Designing a minibinder against an actinomycete ferredoxin domain

The binder covered a mostly helical surface on a (2Fe-2S) ferredoxin domain-containing protein from Actinomycetes. Alanine, valine and methionine side chains lay in the middle of this patch, with charged residues around its rim.

Target: MSGPEVVVLLCRGCYCGTRDKHPQVDHDQQEQVLEAAADAHPGLELRVVDCLDECDRSNVAVLRRPSAPPRERDTWLGGFLTERATAALVMWAEAGGDGPLPDALAGLRFRHLPPRRRARG

Starting binder, 93 residues: QSDLEFFAEMPLSTARAVMRALFEAGDSSDPERVVRRGPRRMSERAREYFERAARLLRRARSGDAEGRAAVDEMFSQFLKALIEAARERRRRQ

Computed backbone of the complex, before any changes:
Amino acid sequence: MSGPEVVVLLCRGCYCGTRDKHPQVDHDQQEQVLEAAADAHPGLELRVVDCLDECDRSNVAVLRRPSAPPRERDTWLGGFLTERATAALVMWAEAGGDGPLPDALAGLRFRHLPPRRRARG
Amino acid sequence: QSDLEFFAEMPLSTARAVMRALFEAGDSSDPERVVRRGPRRMSERAREYFERAARLLRRARSGDAEGRAAVDEMFSQFLKALIEAARERRRRQ
Repeated sequence: MSGPEVVVLLCRGCYCGTRDKHPQVDHDQQEQVLEAAADAHPGLELRVVDCLDECDRSNVAVLRRPSAPPRERDTWLGGFLTERATAALVMWAEAGGDGPLPDALAGLRFRHLPPRRRARG
Repeated sequence: QSDLEFFAEMPLSTARAVMRALFEAGDSSDPERVVRRGPRRMSERAREYFERAARLLRRARSGDAEGRAAVDEMFSQFLKALIEAARERRRRQ
């Protein structure tokens, strides 16, 4: 296995991570914590991406397990805004992201439907 | 001895251990069972932080609004500790 065990994709484009949409959230702290986790865990990679086309659900993060079956590879989280949710994602990702979804993240999970999104562009 | 002051004094290495212990015990688990089953190799100080955190989470789950706010503050302190630990590591490089 030549790549990371877990990837966190953090949306920081469009309106994700901006004060305009969520002025009460410390978006930089959220990113810094995920960066710190990736620094501490060689199997965990943070990818800060421009836009995941789910801006209505901002902030958006995806936990990806590259070696998982394709249907189970990505877990999409919307409304990813609180310190508790950030801590839960860090711990879940460091544990491999293959256990039960923590309660702090359970209400944030949503189904991303990429074929319909791709049809427009 | 507010919850905020208590967790603000938490050593950097303790924060990660406590967060992992809380995660492994599960947020949906009975907090009293969580305390009984806590990690065996946790230091006495880390266990003190873990046990207080577990009781606070139980209060928040029971619908206590002050408990929910305290949980938010507790996690804010955990995140600050993780960031500071990373900053300390960078200073050594």

The binder met this surface with its second and fifth helices. On helix 2, M19 and F23 rested against target M91, and R16 and R20 paired with target E94. On helix 5, F75, L79, I83 and A86 ran from target R84 across V33 to A36. All structures and outcomes here were computed, not measured. Each mutant was made from the best design so far and compared with it, and substitution positions always refer to the binder.

Mutant 1. The model was given L to Y at position 79, K to L at 80 and I to Q at 83, and predicted much weaker binding. L79 had nestled among target Q29, V33, E83, T86 and A87, I83 had lain against Q29, Q32 and V33, and K80 had only grazed Q29. The mutant could not be placed reliably. A bulky ring and a polar amide may have suited this snug, partly greasy stretch poorly.

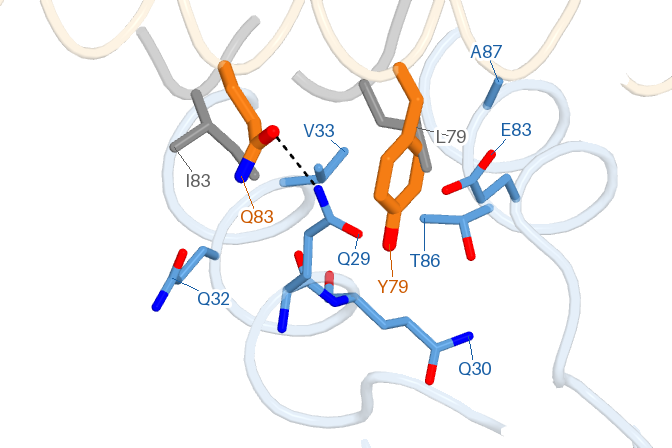
L to Y at 79 and I to Q at 83 near target Q29, V33 and A87, with old side chains gray, new ones orange and target residues blue. In every panel, a dashed line is a polar contact in that particular model; the text follows the consensus of the predictions, so the two can differ.

Mutant 2. G to E at position 26 with L to V at 82 brought a predicted gain in affinity. Glycine had made no lasting contact, whereas E26 formed a salt bridge with target R84 and lay against D103. V82 settled onto target V33, which leucine had only brushed, although binder I83 lost touch with Q29. The charge pair, the closer fit or both could explain the gain. Both substitutions were carried forward.

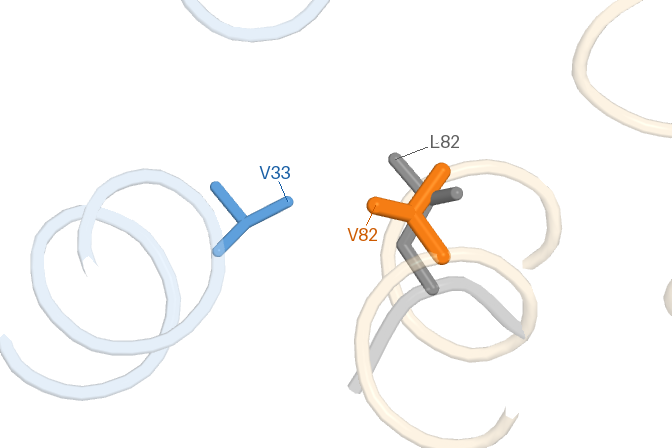
L to V at 82 beside target V33.

Mutant 3. With E to Y at position 26, F to E at 75 and A to M at 86, predicted affinity worsened sharply. No trustworthy complex emerged. The substitutions removed the partner of target R84, enlarged the side chain facing A36, and put a carboxylate where F75 had covered target E83, R84 and A87. Repulsion from E83 was one plausible cost.

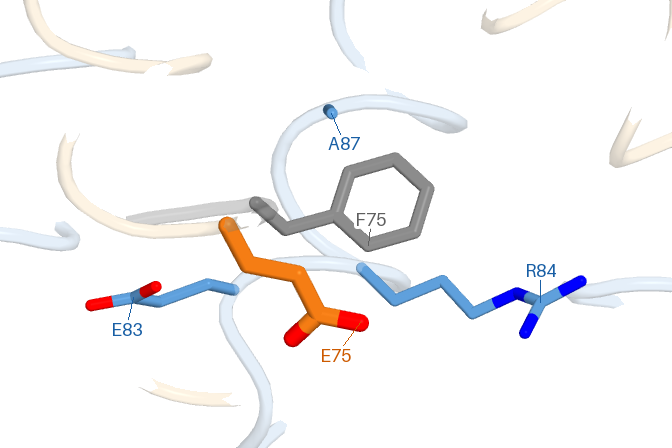
F to E at 75 near target E83, R84 and A87.

Mutant 4. Modeling L to R at position 4, V to M at 35 and G to M at 38 appeared to leave binding unaffected. None of these positions, in helix 1, helix 3 and a loop, engaged the target before or after. The substitutions were not kept.

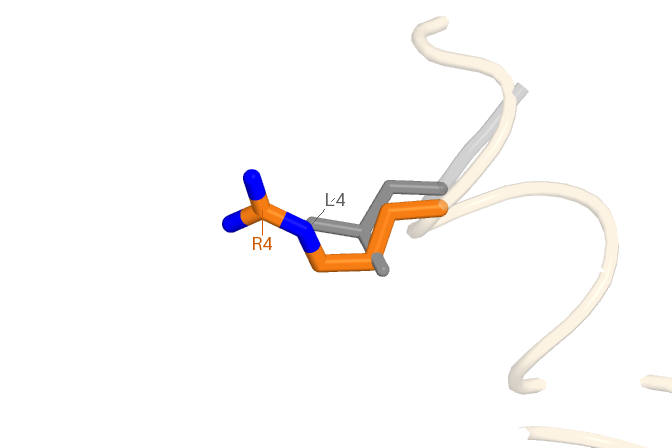
L to R at 4, with no target residue near enough to draw.

Mutant 5. D to G at position 27 with L to M at 57 gave a predicted loss in affinity. D27 had hydrogen-bonded to the backbone of target D103, despite their like charges. Glycine gave up that bond and may have loosened helix 2, where F23 lost target A104. M57, in helix 4, only skimmed target R84.

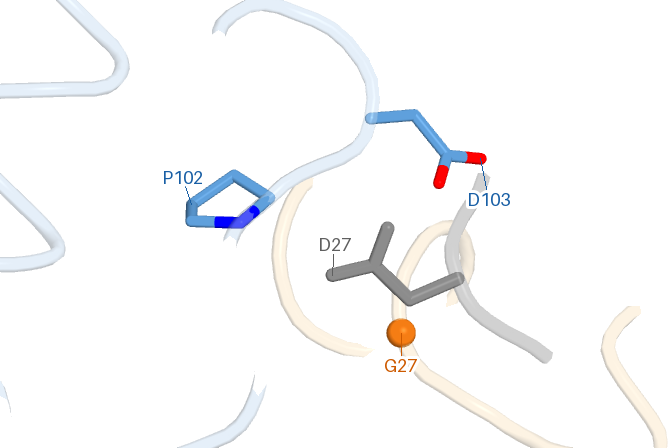
D to G at 27 near target P102 and D103.

Mutant 6. After R to E at position 40, A to D at 46 and D to E at 72, predicted affinity improved. Positions 40 and 46 stayed clear of the target. On helix 5, D72 had sat close to the like-charged target E83, while E72 touched it only lightly. Binder S76 gained a hydrogen bond to E83 and F78 met target A87 and M91, although D27 lost its backbone bond and F75 left A87. Eased repulsion may have helped, but no substitution was tested alone. All three were carried forward.

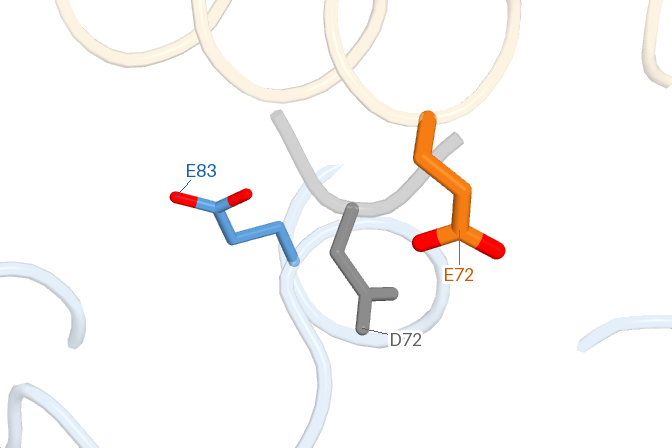
D to E at 72 beside target E83.

Mutant 7. R to N at position 16, R to K at 20 and F to E at 78 appeared in the model to impair binding severely. R16 had paired with target E94, R20 had leaned on M91, and F78 had covered A87 and M91. The mutant's position on the target was uncertain. Losing a salt bridge while pushing a charge onto a nonpolar patch was probably costly.

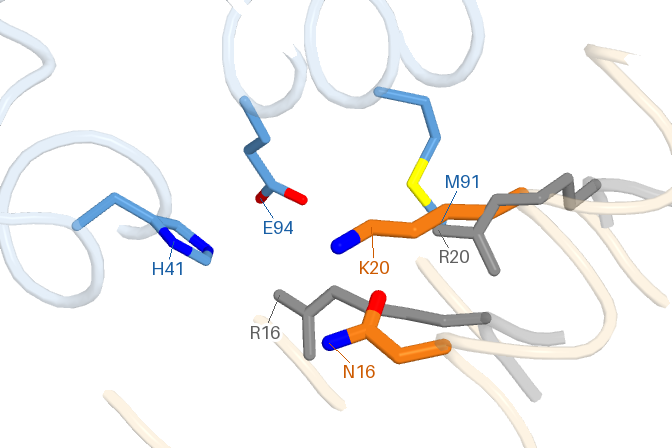
R to N at 16 and R to K at 20 near target M91 and E94.

Mutant 8. L to R at position 4 with R to L at 16 produced a large predicted loss in affinity. L16 reached target M91 but could not replace the salt bridge to E94, and binder S76 also lost its hydrogen bond. R4 remained away from the target and had been tolerated in mutant 4, making position 16 the likelier cause.

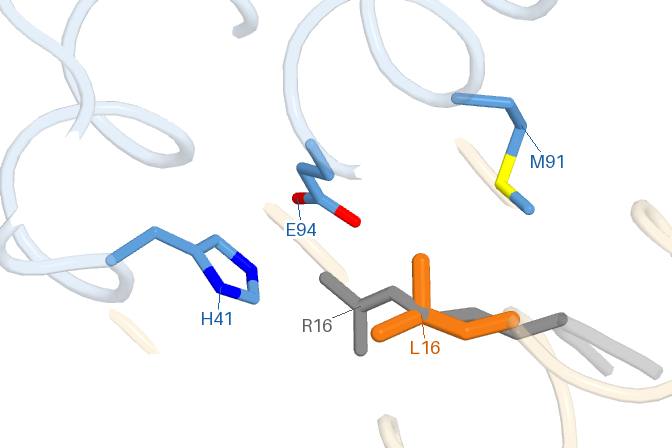
R to L at 16 near target M91 and E94.

Mutant 9. For M to R at position 42 and G to A at 67, predicted affinity worsened. Neither the loop position nor the helix 5 position engaged the target in either form, so the contacts offered no explanation.

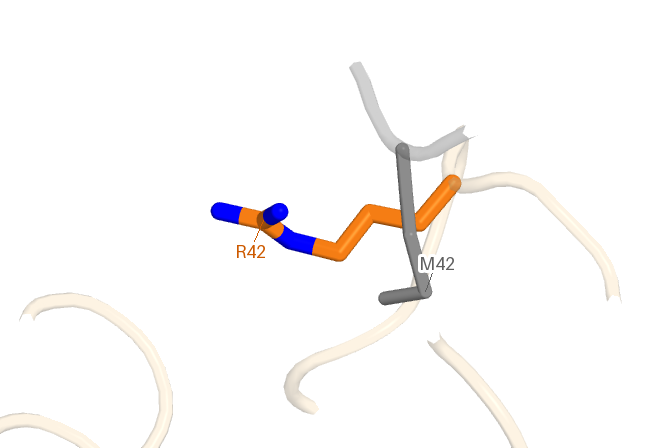
M to R at 42, with no target residue in range.

Mutant 10. The model took S to Q at position 76, I to V at 83 and R to K at 87, and binding appeared weaker. Q76 lay against target E83 without serine's hydrogen bond. V83 still met target Q32 and V33, but its neighbor V82 slipped off V33, and K87 lost arginine's faint contact with Q32. Several small losses along helix 5 may have added up.

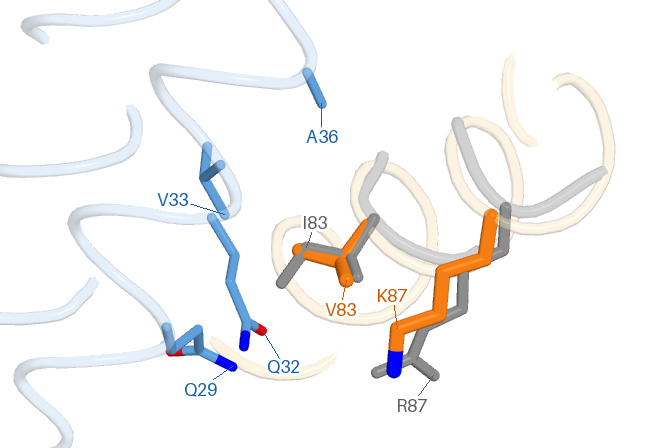
I to V at 83 and R to K at 87 near target Q32 and V33.

Mutant 11. L to R at position 4, G to M at 38 and V to L at 71 showed essentially no change in predicted affinity. All three stayed off the interface. Elsewhere, binder D27 regained its bond to target D103 while R20 left M91. The mutant was set aside.

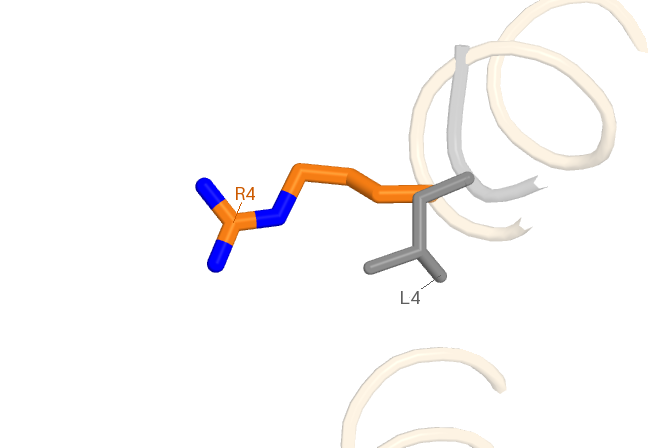
L to R at 4, too far from the target for any of its residues to appear.

Mutant 12. With E to D at position 72 and R to Y at 89, predicted affinity fell steeply. Either acid at 72 only grazed target E83. R89, late in helix 5, had donated a hydrogen bond to the backbone of target A36, while tyrosine found no partner. That bond may have secured this end of the helix, though the return to D72 could have contributed.

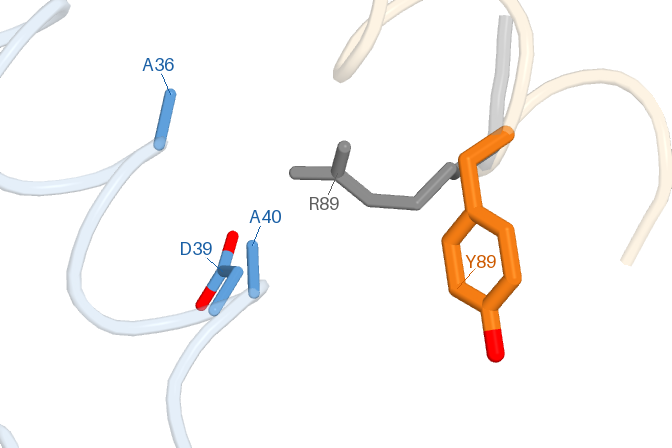
R to Y at 89 near target A36, D39 and A40.

Mutant 13. Modeled together, F to W at position 23 and E to R at 26 appeared to weaken binding greatly. F23 had fitted among target A87, A88, M91 and A104, and E26 had paired with R84. No dependable binding mode was found. Tryptophan may have overfilled the site, and arginine would be expected to repel R84.

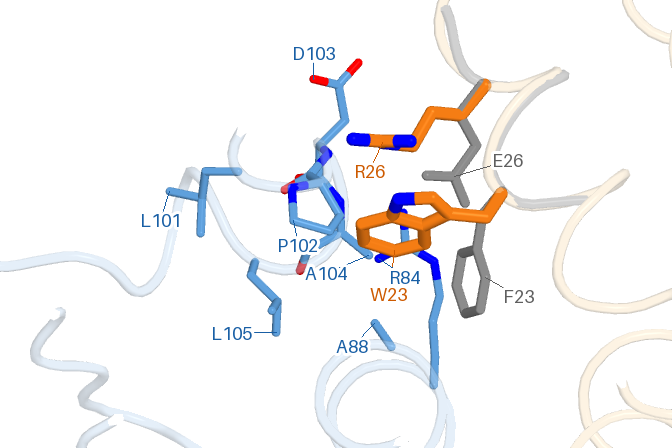
F to W at 23 and E to R at 26, laid onto the earlier pose near target R84, A88 and A104.

Mutant 14. A to K at position 15 with E to D at 26 registered a predicted loss in affinity. Position 15 stayed out of contact, D26 kept the salt bridge to target R84, and binder R16 and D27 even gained contacts. The shorter acid may have paired less comfortably, but the contacts did not account for the loss.

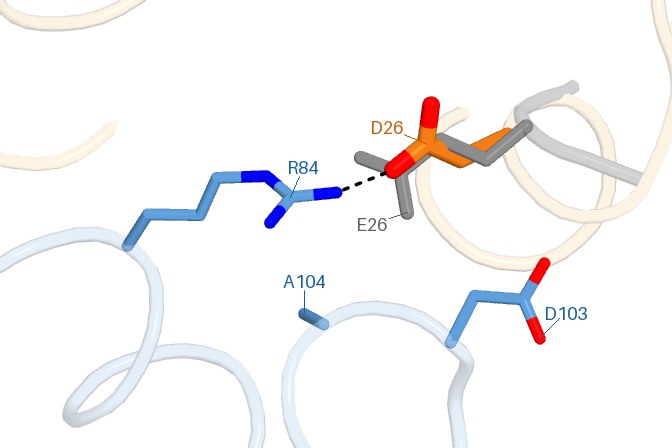
E to D at 26 near target R84 and D103.

Mutant 15. Following S to G at position 29 and L to V at 56, predicted affinity declined. Neither site engaged the target, leaving the cause unclear. Glycine adds flexibility to a loop and valine favors helices less than leucine, so the binder's own fold may have suffered.

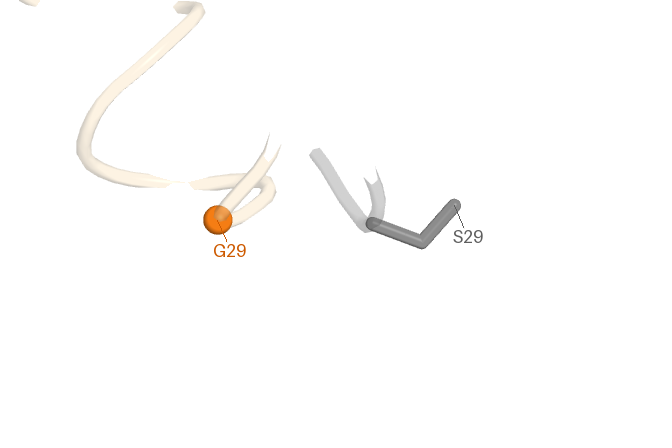
S to G at 29, with the old binder laid onto the new pose and no target residue nearby.

Mutant 16. E to Y at position 26 and D to H at 27 appeared in the model to impair binding heavily. Y26 traded the salt bridge with target R84 for contact with P102 and D103, and H27 moved from beside D103 to P100. Binder R20 lost target M91, F23 lost A104 and F75 lost E83. The new ring contacts apparently could not repay those losses.

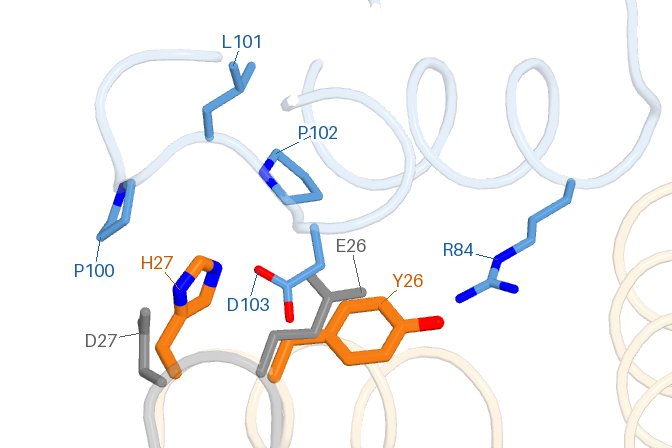
E to Y at 26 and D to H at 27 near target R84, P100 and D103, with the old binder laid onto the new pose.

Mutant 17. D to K at position 27, E to R at 72 and A to L at 86 left predicted affinity about level. K27 brushed target A95, R72 lay against E83, and L86 reached past A36 to D39. Two like-charge pairings were gone, but binder F23 shifted from target A87 and A88 to W92 and P102, and R20 took over the E94 salt bridge from R16. Gains and losses may have canceled, and the substitutions were not kept.

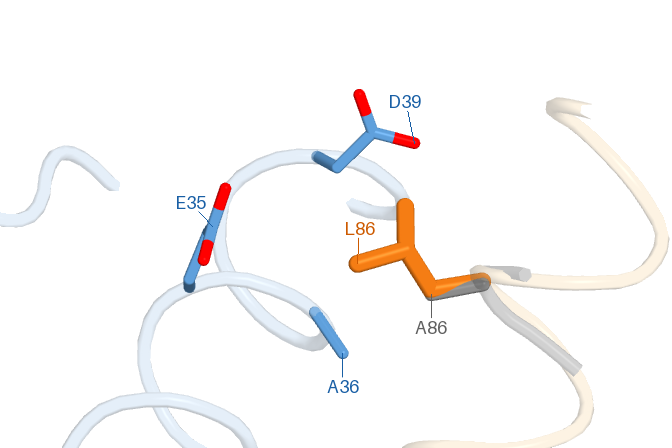
A to L at 86 near target A36 and D39.

Mutant 18. With D to Y at position 27 and A to T at 86, predicted affinity dropped substantially. Y27 spread over target W92, P100 and P102, while T86 hydrogen-bonded to the backbone of A36 and touched D39. However, binder F23 lost target A87 and A104, R20 lost M91, and R61 came near the like-charged R84. The added contacts seemed to come at the expense of the central fit.

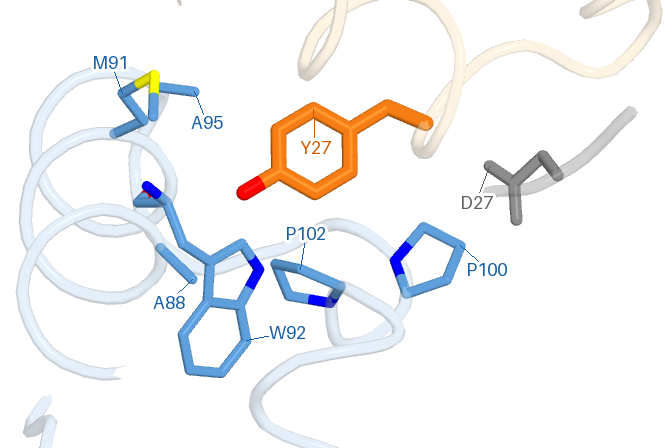
D to Y at 27 near target W92, P100 and P102, with the old binder laid onto the new pose.

The best design overall was mutant 6, which had a confidently modeled interface and better predicted binding than the start. It carried G to E at position 26, R to E at 40, A to D at 46, D to E at 72 and L to V at 82.

Final binder: QSDLEFFAEMPLSTARAVMRALFEAEDSSDPERVVRRGPERMSERDREYFERAARLLRRARSGDAEGRAAVEEMFSQFLKAVIEAARERRRRQ

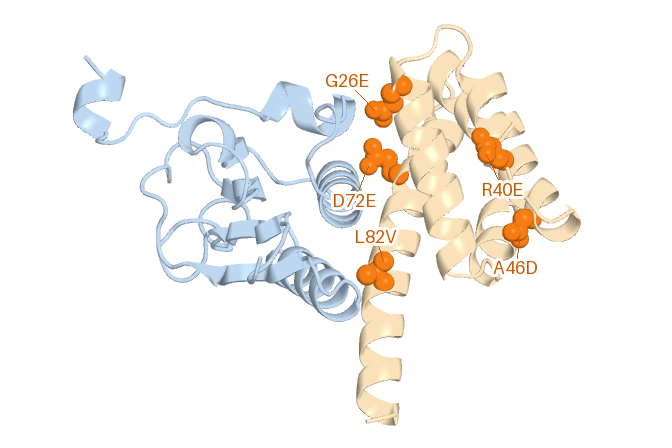
The final complex, with the target pale blue, the binder pale orange and side chains that differ from the start as orange spheres.

Since every mutant combined substitutions, the preferences at single positions remained inferences. The predictions favored a nonpolar center, with binder M19, F23 and F78 around target M91, F75 against target E83 and R84, and the aliphatic L79, V82 and I83 over target V33. Around it they favored specific polar partners: arginine at 16 for target E94, glutamate at 26 for R84, serine at 76 for E83, and arginine at 89 for the backbone of A36. Binder positions 27, 72 and 86 tolerated some change, at least in combination.

The predictions disfavored mutants that put acids at 75 or 78, larger rings at 23 or 79, or aromatic side chains at 26 or 27, as well as those that left target R84 or E94 without an opposite charge. Extra contacts at the rim did not pay when the center shifted to make room for them.